Fitting a nanobody to a MADS-box protein

An exposed β-strand offers backbone hydrogen bonds, but only to a partner that lines up with it and accommodates the charged and oily side chains around it. That is the problem posed by this site on a MADS-box domain-containing protein from Pentapetalae, where a strand lies beside a helix. Structures and binding changes here all come from computation, with nothing measured at the bench.

Target sequence: MNIMVRGKIQMKRIENATSRQVTFSKRRNGLLKKAYELSVLCDAEVAVIIFSQKGRLYEFSSTEYVFLS

Starting nanobody: QVQLQESGGGLEQAGDSLRLSCAASGLTSSRNNRGWFRQAPGKEREFVAYISSSGSTTYYTNSVKGRFTISRDNAKNTVYLQMNSLKPEDTAVYYCARDDGPFISTDPDLYEYWGQGTQVTVSS

Numbering runs sequentially along each chain, with no antibody scheme. Target residues are called so, and all others are the binder's. At the start, CDR3 pairs with the strand at target L57 and E59 and reaches target L32, Y36 and F60, while CDR2 meets target E64. Each trial edits the best design so far, called the parent.

Trial 1 is S56T+T106D. S56 hydrogen-bonds to target E64, and T106 bonds to the backbone of target L57 through both main chain and side chain. The variant is predicted to bind far worse, and its placement becomes uncertain. Aspartate cannot donate a hydrogen bond as threonine does, a plausible cause, though either edit could be responsible.

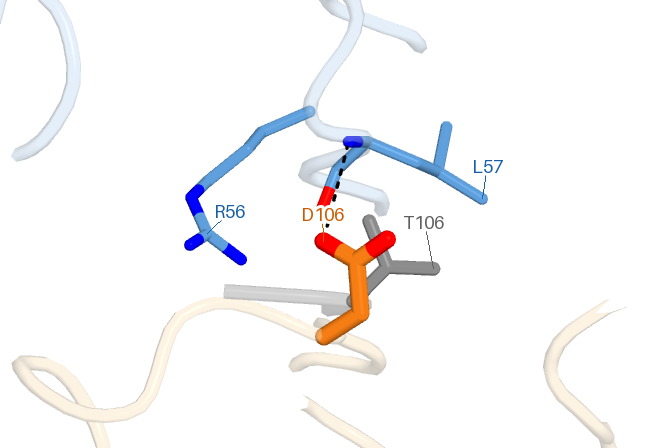
T106D near target R56 and L57, with the old side chain gray, the new one orange and target residues blue. The close-ups each come from a single predicted structure, whose polar contacts are dashed; a bond that most other predictions lack is treated as absent in the text.

Trial 2, L110E, replaces a CDR3 leucine resting against target Y58. The edit is computed to be favorable and is carried forward. Glutamate keeps that contact and adds a salt bridge to target R28. Its methylene groups can apparently do leucine's packing while its carboxylate reaches the positive charge.

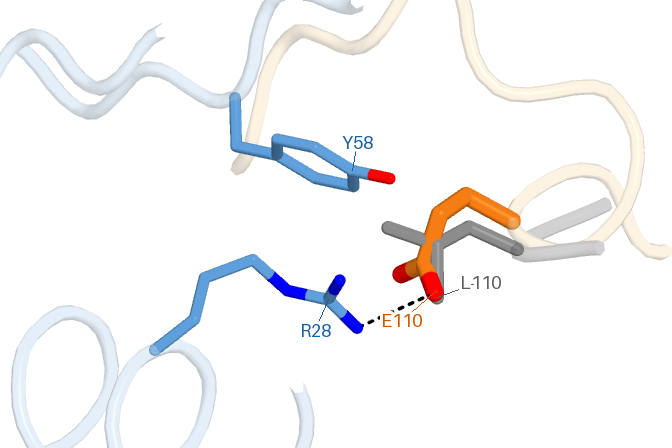
L110E with target R28 and Y58.

Trial 3 makes I104L, where isoleucine lies against target E59 and pairs with its backbone. This is a better predicted binder and becomes the parent. Leucine keeps the same contacts, but its neighbors adjust: Y50 meets target L57 and replaces Y59 as hydrogen-bond partner of target E59, and S105 settles against target Y58. Moving the branch away from the backbone may let these residues fit more closely.

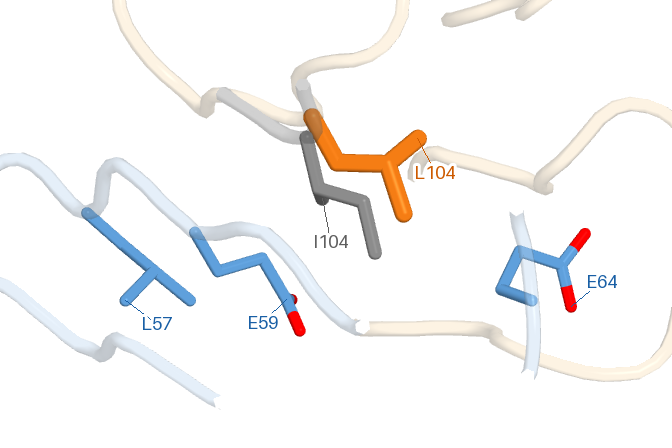
I104L among target L57, E59 and E64.

Trial 4 combines T106R+D107Y. T106 holds the backbone of target L57, while D107 forms a salt bridge with target R56 and a hydrogen bond with target Y58. The pair is predicted to impair binding severely, leaving no reliable arrangement of the chains. Likely reasons are the added bulk and the exchange of a negative charge for a positive one near target R56.

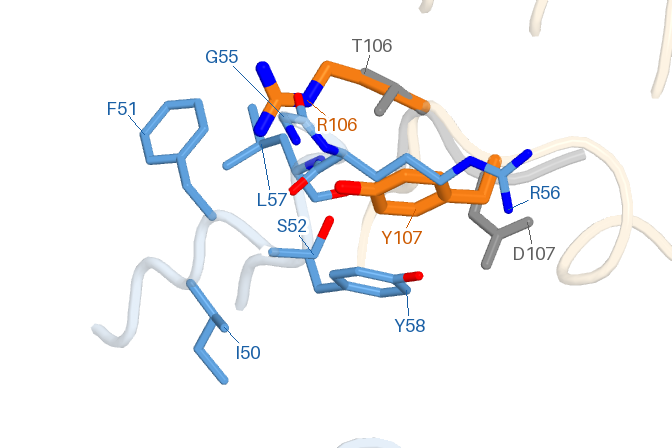
T106R+D107Y laid onto the parent's pose, near target R56, L57 and Y58.

Trial 5 edits CDR2 with S53G+S54G+S56V+Y59D. S53 touches target L68, S54 and S56 hydrogen-bond to target E64, and Y59 leans on target L57. The result is a much poorer predicted binder. V56 lies against target E64 and bonds to it through the backbone, but the other new residues make little or no contact. Lost hydroxyls, lost aromatic packing and a looser loop could all contribute.

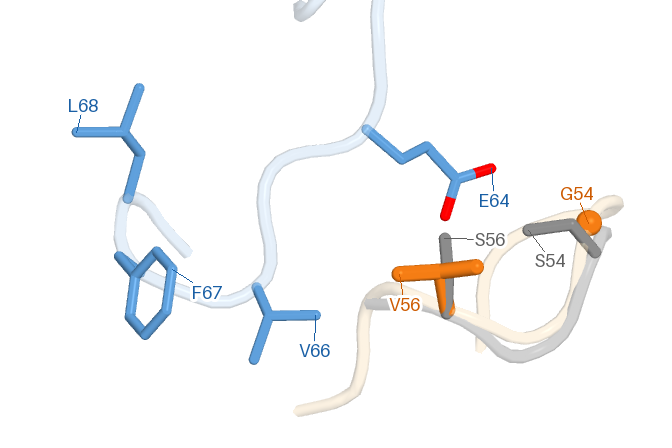
S54G and S56V near target E64, V66 and L68.

In trial 6, R31K+S54R, the old CDR1 arginine touches target Y65 and the serine bonds to target E64. Predicted binding is about the same, so the parent stays. K31 keeps its contact, R54 lies against target L68, and T57 picks up a hydrogen bond to target E64, perhaps making up for the serine.

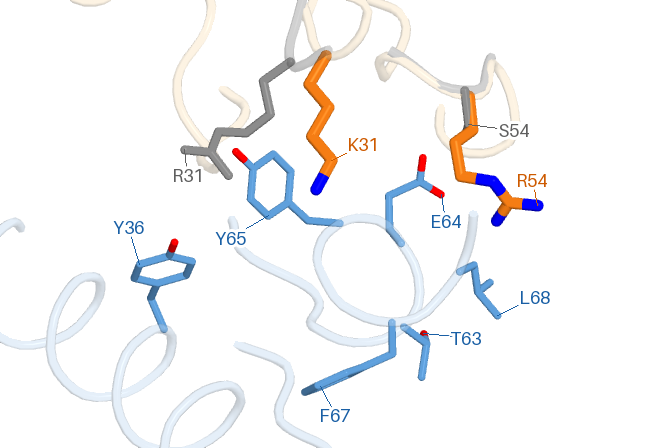
R31K+S54R near target E64, Y65 and L68.

Trial 7, L104F, changes the leucine paired with target E59. The variant is predicted to bind worse. Phenylalanine keeps the backbone bond and reaches target L57, but the binder shifts: Y50 and Y59 leave target L57, and Y59 takes back the bond to target E59 from Y50. The ring seems to compete for space that the tyrosines use.

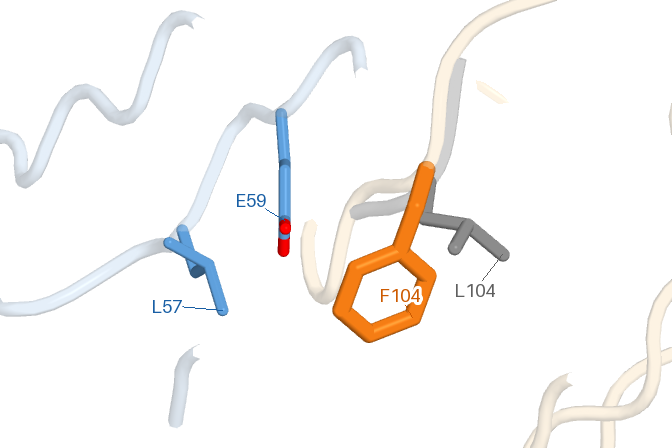
L104F beside target L57 and E59.

Trial 8 is P102M, at a proline nestled against target Y36 and F60. It is computed to be unfavorable. Methionine touches target Y36 and Y65 but leaves target F60, and F103 loses target Y36. A flexible chain may fill this aromatic patch less well than a ring.

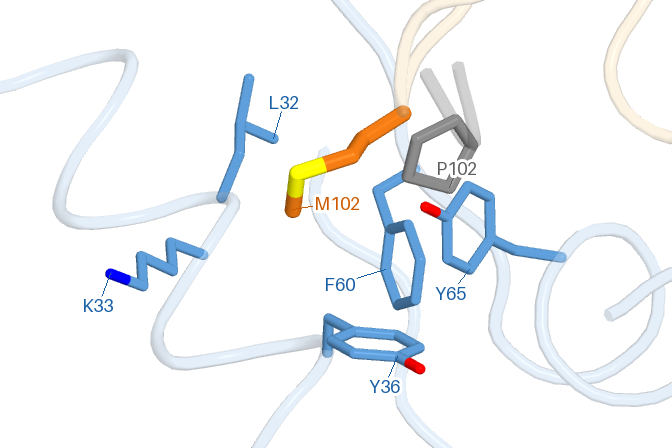
P102M among target Y36, F60 and Y65.

Trial 9 makes T106V alone, at the threonine bonded to the backbone of target L57. Binding is predicted to be greatly impaired, and the model finds no convincing way to dock the variant. Valine has nearly threonine's shape, with a methyl in place of the hydroxyl. That points to the hydroxyl's hydrogen bond as an anchor, and fits the results with aspartate and arginine here.

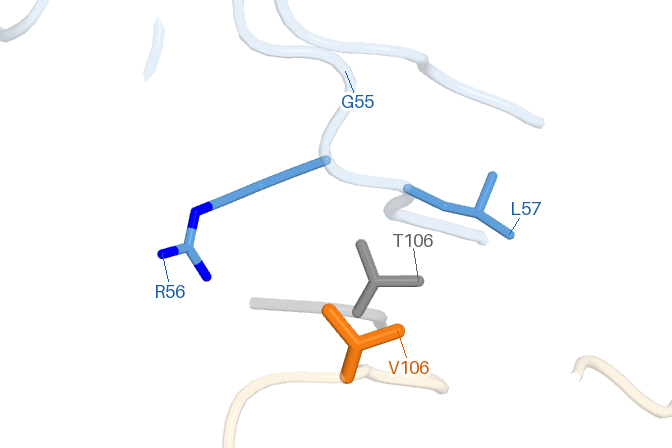
T106V beside target G55, R56 and L57.

Trial 10 is S56G+G101R. S56 hydrogen-bonds to target E64, whereas G101 has no lasting contact with the target. The pair is predicted to improve binding, and both edits are kept. G56 only grazes target E64, R101 finds no steady partner, and R31 gains a hydrogen bond to target Y36. These contacts do not readily explain the gain.

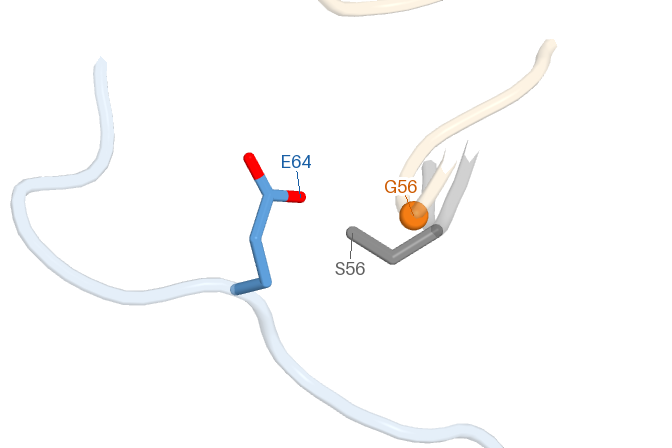
S56G near target E64.

Trial 11 brings Y50N+F103K+S105F+E110S. Y50 contacts target L57 and E59, and F103 covers target L32, Y36 and F60. S105 bonds to the backbone of target L57, and E110 pairs with target R28. This variant is predicted to bind far worse, with no dependable docking. A charge on the oily patch is a likely cost, but too much changes to single out one edit.

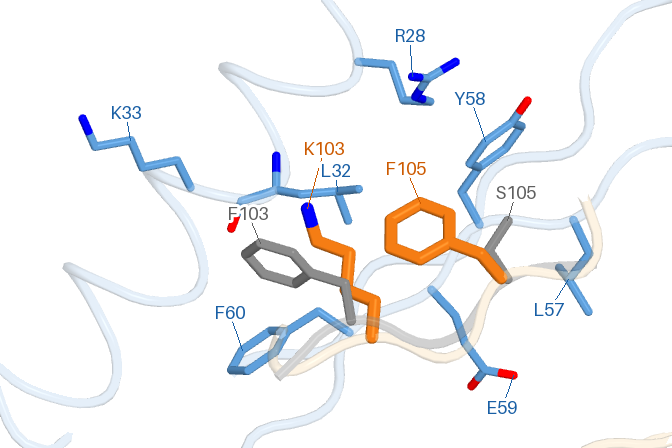
F103K and S105F laid onto the parent's pose, near target L32, L57, Y58 and F60.

Trial 12 is P102F+F103Y+S105T+P108E. P102 and F103 share target Y36 and F60, with F103 also on target L32. S105 contacts target L57 and Y58, and P108 brushes target R56. The combination is a better predicted binder and becomes the parent. F102 spans target L32, K33, Y36 and F60, while Y103 keeps target L32 and F60. T105 does what serine did, and E108 has no steady partner. N33 gains a hydrogen bond to target Y65 as R31 loses its bond to target Y36. Broader aromatic coverage is a plausible reason, though it is not isolated.

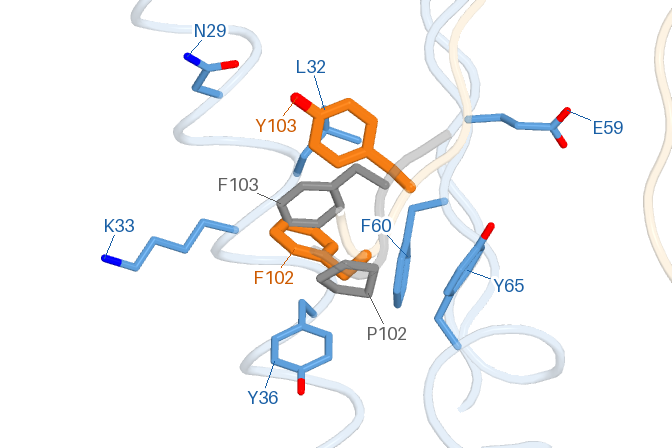
P102F and F103Y against target L32, K33, Y36 and F60.

Trial 13, S52L+D109L, replaces a serine hydrogen-bonded to target E64 and an aspartate salt-bridged to target R56. It is computed to be strongly unfavorable. Neither leucine keeps a steady contact, and the bonds from N33 to target Y65 and from T57 to target E64 also go. Hydrocarbon side chains presumably leave these charged groups short of partners.

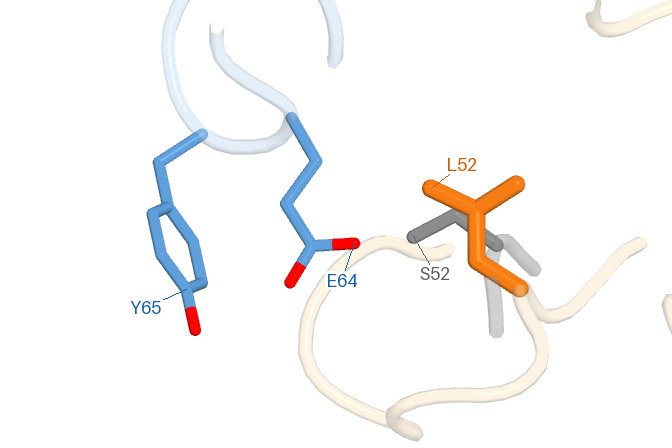
S52L near target E64 and Y65.

In trial 14, S52I+T57Y, both old residues hydrogen-bond to target E64. The variant is a poorer predicted binder. Y57 bonds to target E59 and touches target V66, but I52 hardly reaches target E64, and N33 and L104 lose contacts with target Y65. The new interactions apparently do not repay the loss of small hydroxyl side chains around the glutamate.

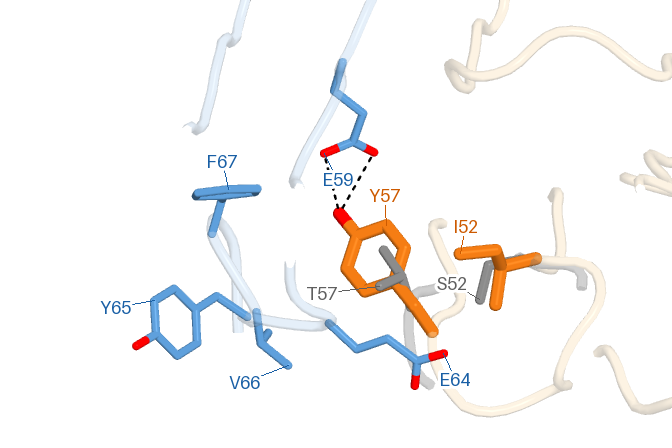
S52I+T57Y near target E59, E64, Y65 and V66.

Trial 15 is F102L+T105H+D107N+D109Y. F102 covers the patch around target Y36, T105 bonds to the backbone of target L57, and both aspartates pair with target R56. Together the edits are predicted to impair binding heavily, and the complex has no trustworthy structure. Stripping negative charge from around target R56 may matter, as may the smaller residue at 102 or the larger one at 105.

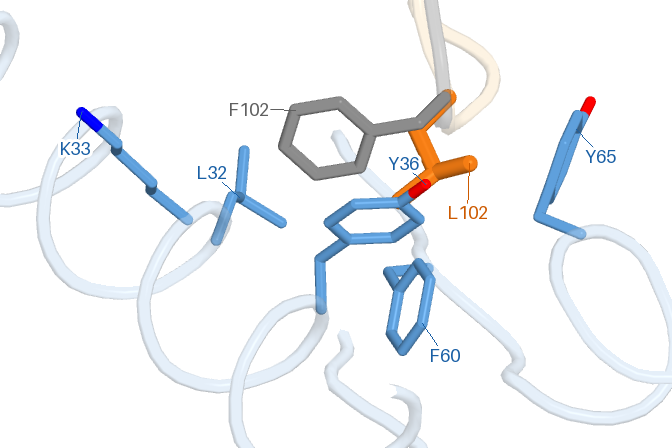
F102L laid onto the parent's pose, near target L32, K33, Y36 and F60.

Trial 16, T105S, reverts the threonine that bonds to the backbone of target L57 and touches target Y58. The edit is computed to be roughly neutral, and the parent keeps threonine. Serine makes the same contacts, although D109 loses its salt bridge to target R56. Threonine's methyl therefore probably contributed little in trial 12.

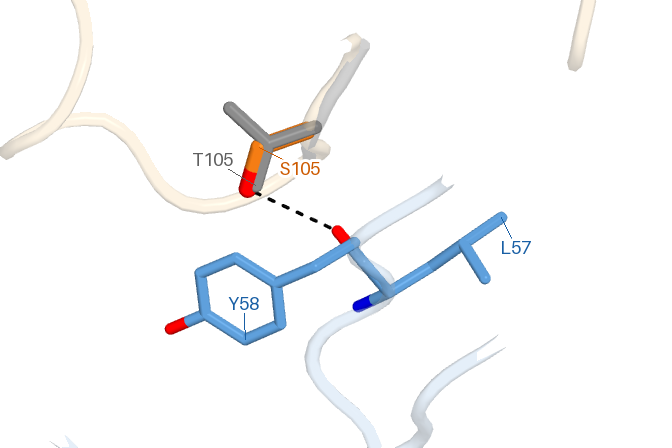
T105S beside target L57 and Y58.

Trial 17 pairs S54D+D107Y. S54 bonds to target E64, and D107 engages target R56 and Y58. The variant is predicted to bind much worse, and its position on the target is unresolved. D54 may repel target E64, while Y107 cannot form the salt bridge. Every variant lacking D107 has fared badly, though each carries other edits too.

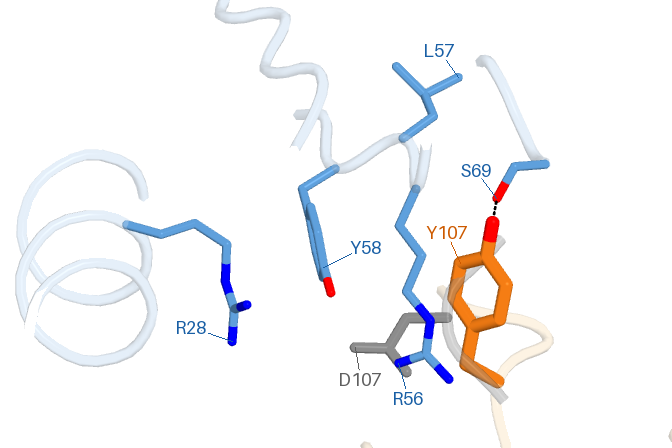
D107Y near target R28, R56 and Y58.

Trial 18 is Y103S, at the tyrosine lying on target L32 and F60. It is computed to be unfavorable. Serine only skims target L32, E59 and F60. R31 regains its bond to target Y36, but N33 and L104 lose contacts with target Y65. As phenylalanine also serves here, the missing ring is the likely cost.

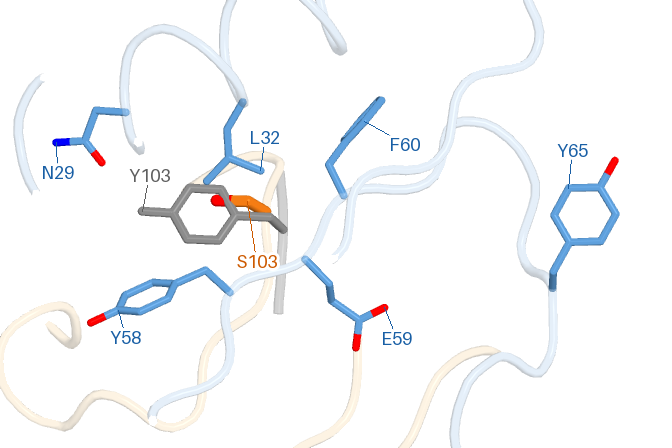
Y103S near target L32, E59 and F60.

The best design overall comes from trial 12 and carries S56G+G101R+P102F+F103Y+I104L+S105T+P108E+L110E. It is a far better predicted binder than the start, with a confidently modelled interface.

Final nanobody: QVQLQESGGGLEQAGDSLRLSCAASGLTSSRNNRGWFRQAPGKEREFVAYISSSGGTTYYTNSVKGRFTISRDNAKNTVYLQMNSLKPEDTAVYYCARDDRFYLTTDEDEYEYWGQGTQVTVSS

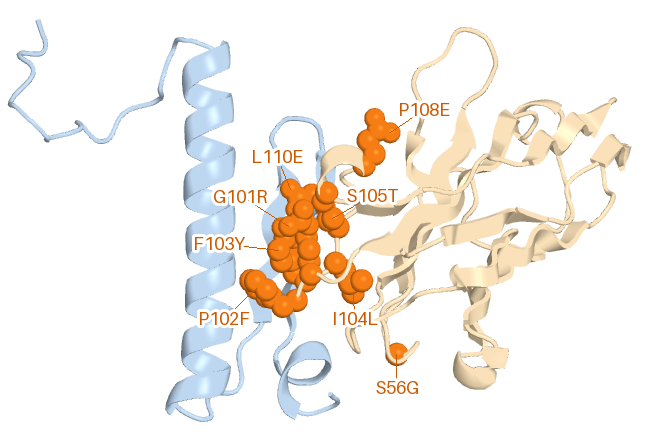
The final complex, with the target pale blue, the binder pale orange and side chains that differ from the start as orange spheres.

The predictions favor a binder whose CDR3 pairs with the target strand at L57 and E59. They favor leucine over isoleucine or phenylalanine at 104, serine or threonine at 105, and above all threonine at 106, where even valine is highly unfavorable. Beside this pairing, aromatic rings at 102 and 103 suit the patch formed by target L32, Y36 and F60.

Around that core, the predictions favor acidic residues facing the target's arginines: E110 for target R28 and, on evidence from combined edits, D107 and D109 for target R56. In CDR2 they favor Y50 and Y59 against target L57, and small hydroxyl side chains such as S52 and T57 around target E64, while 54 and 56 allow some change. They argue against removing the hydroxyl at 106, crowding the strand with bulky residues, shrinking the side chain at 103, or offering oily groups to the target's charges.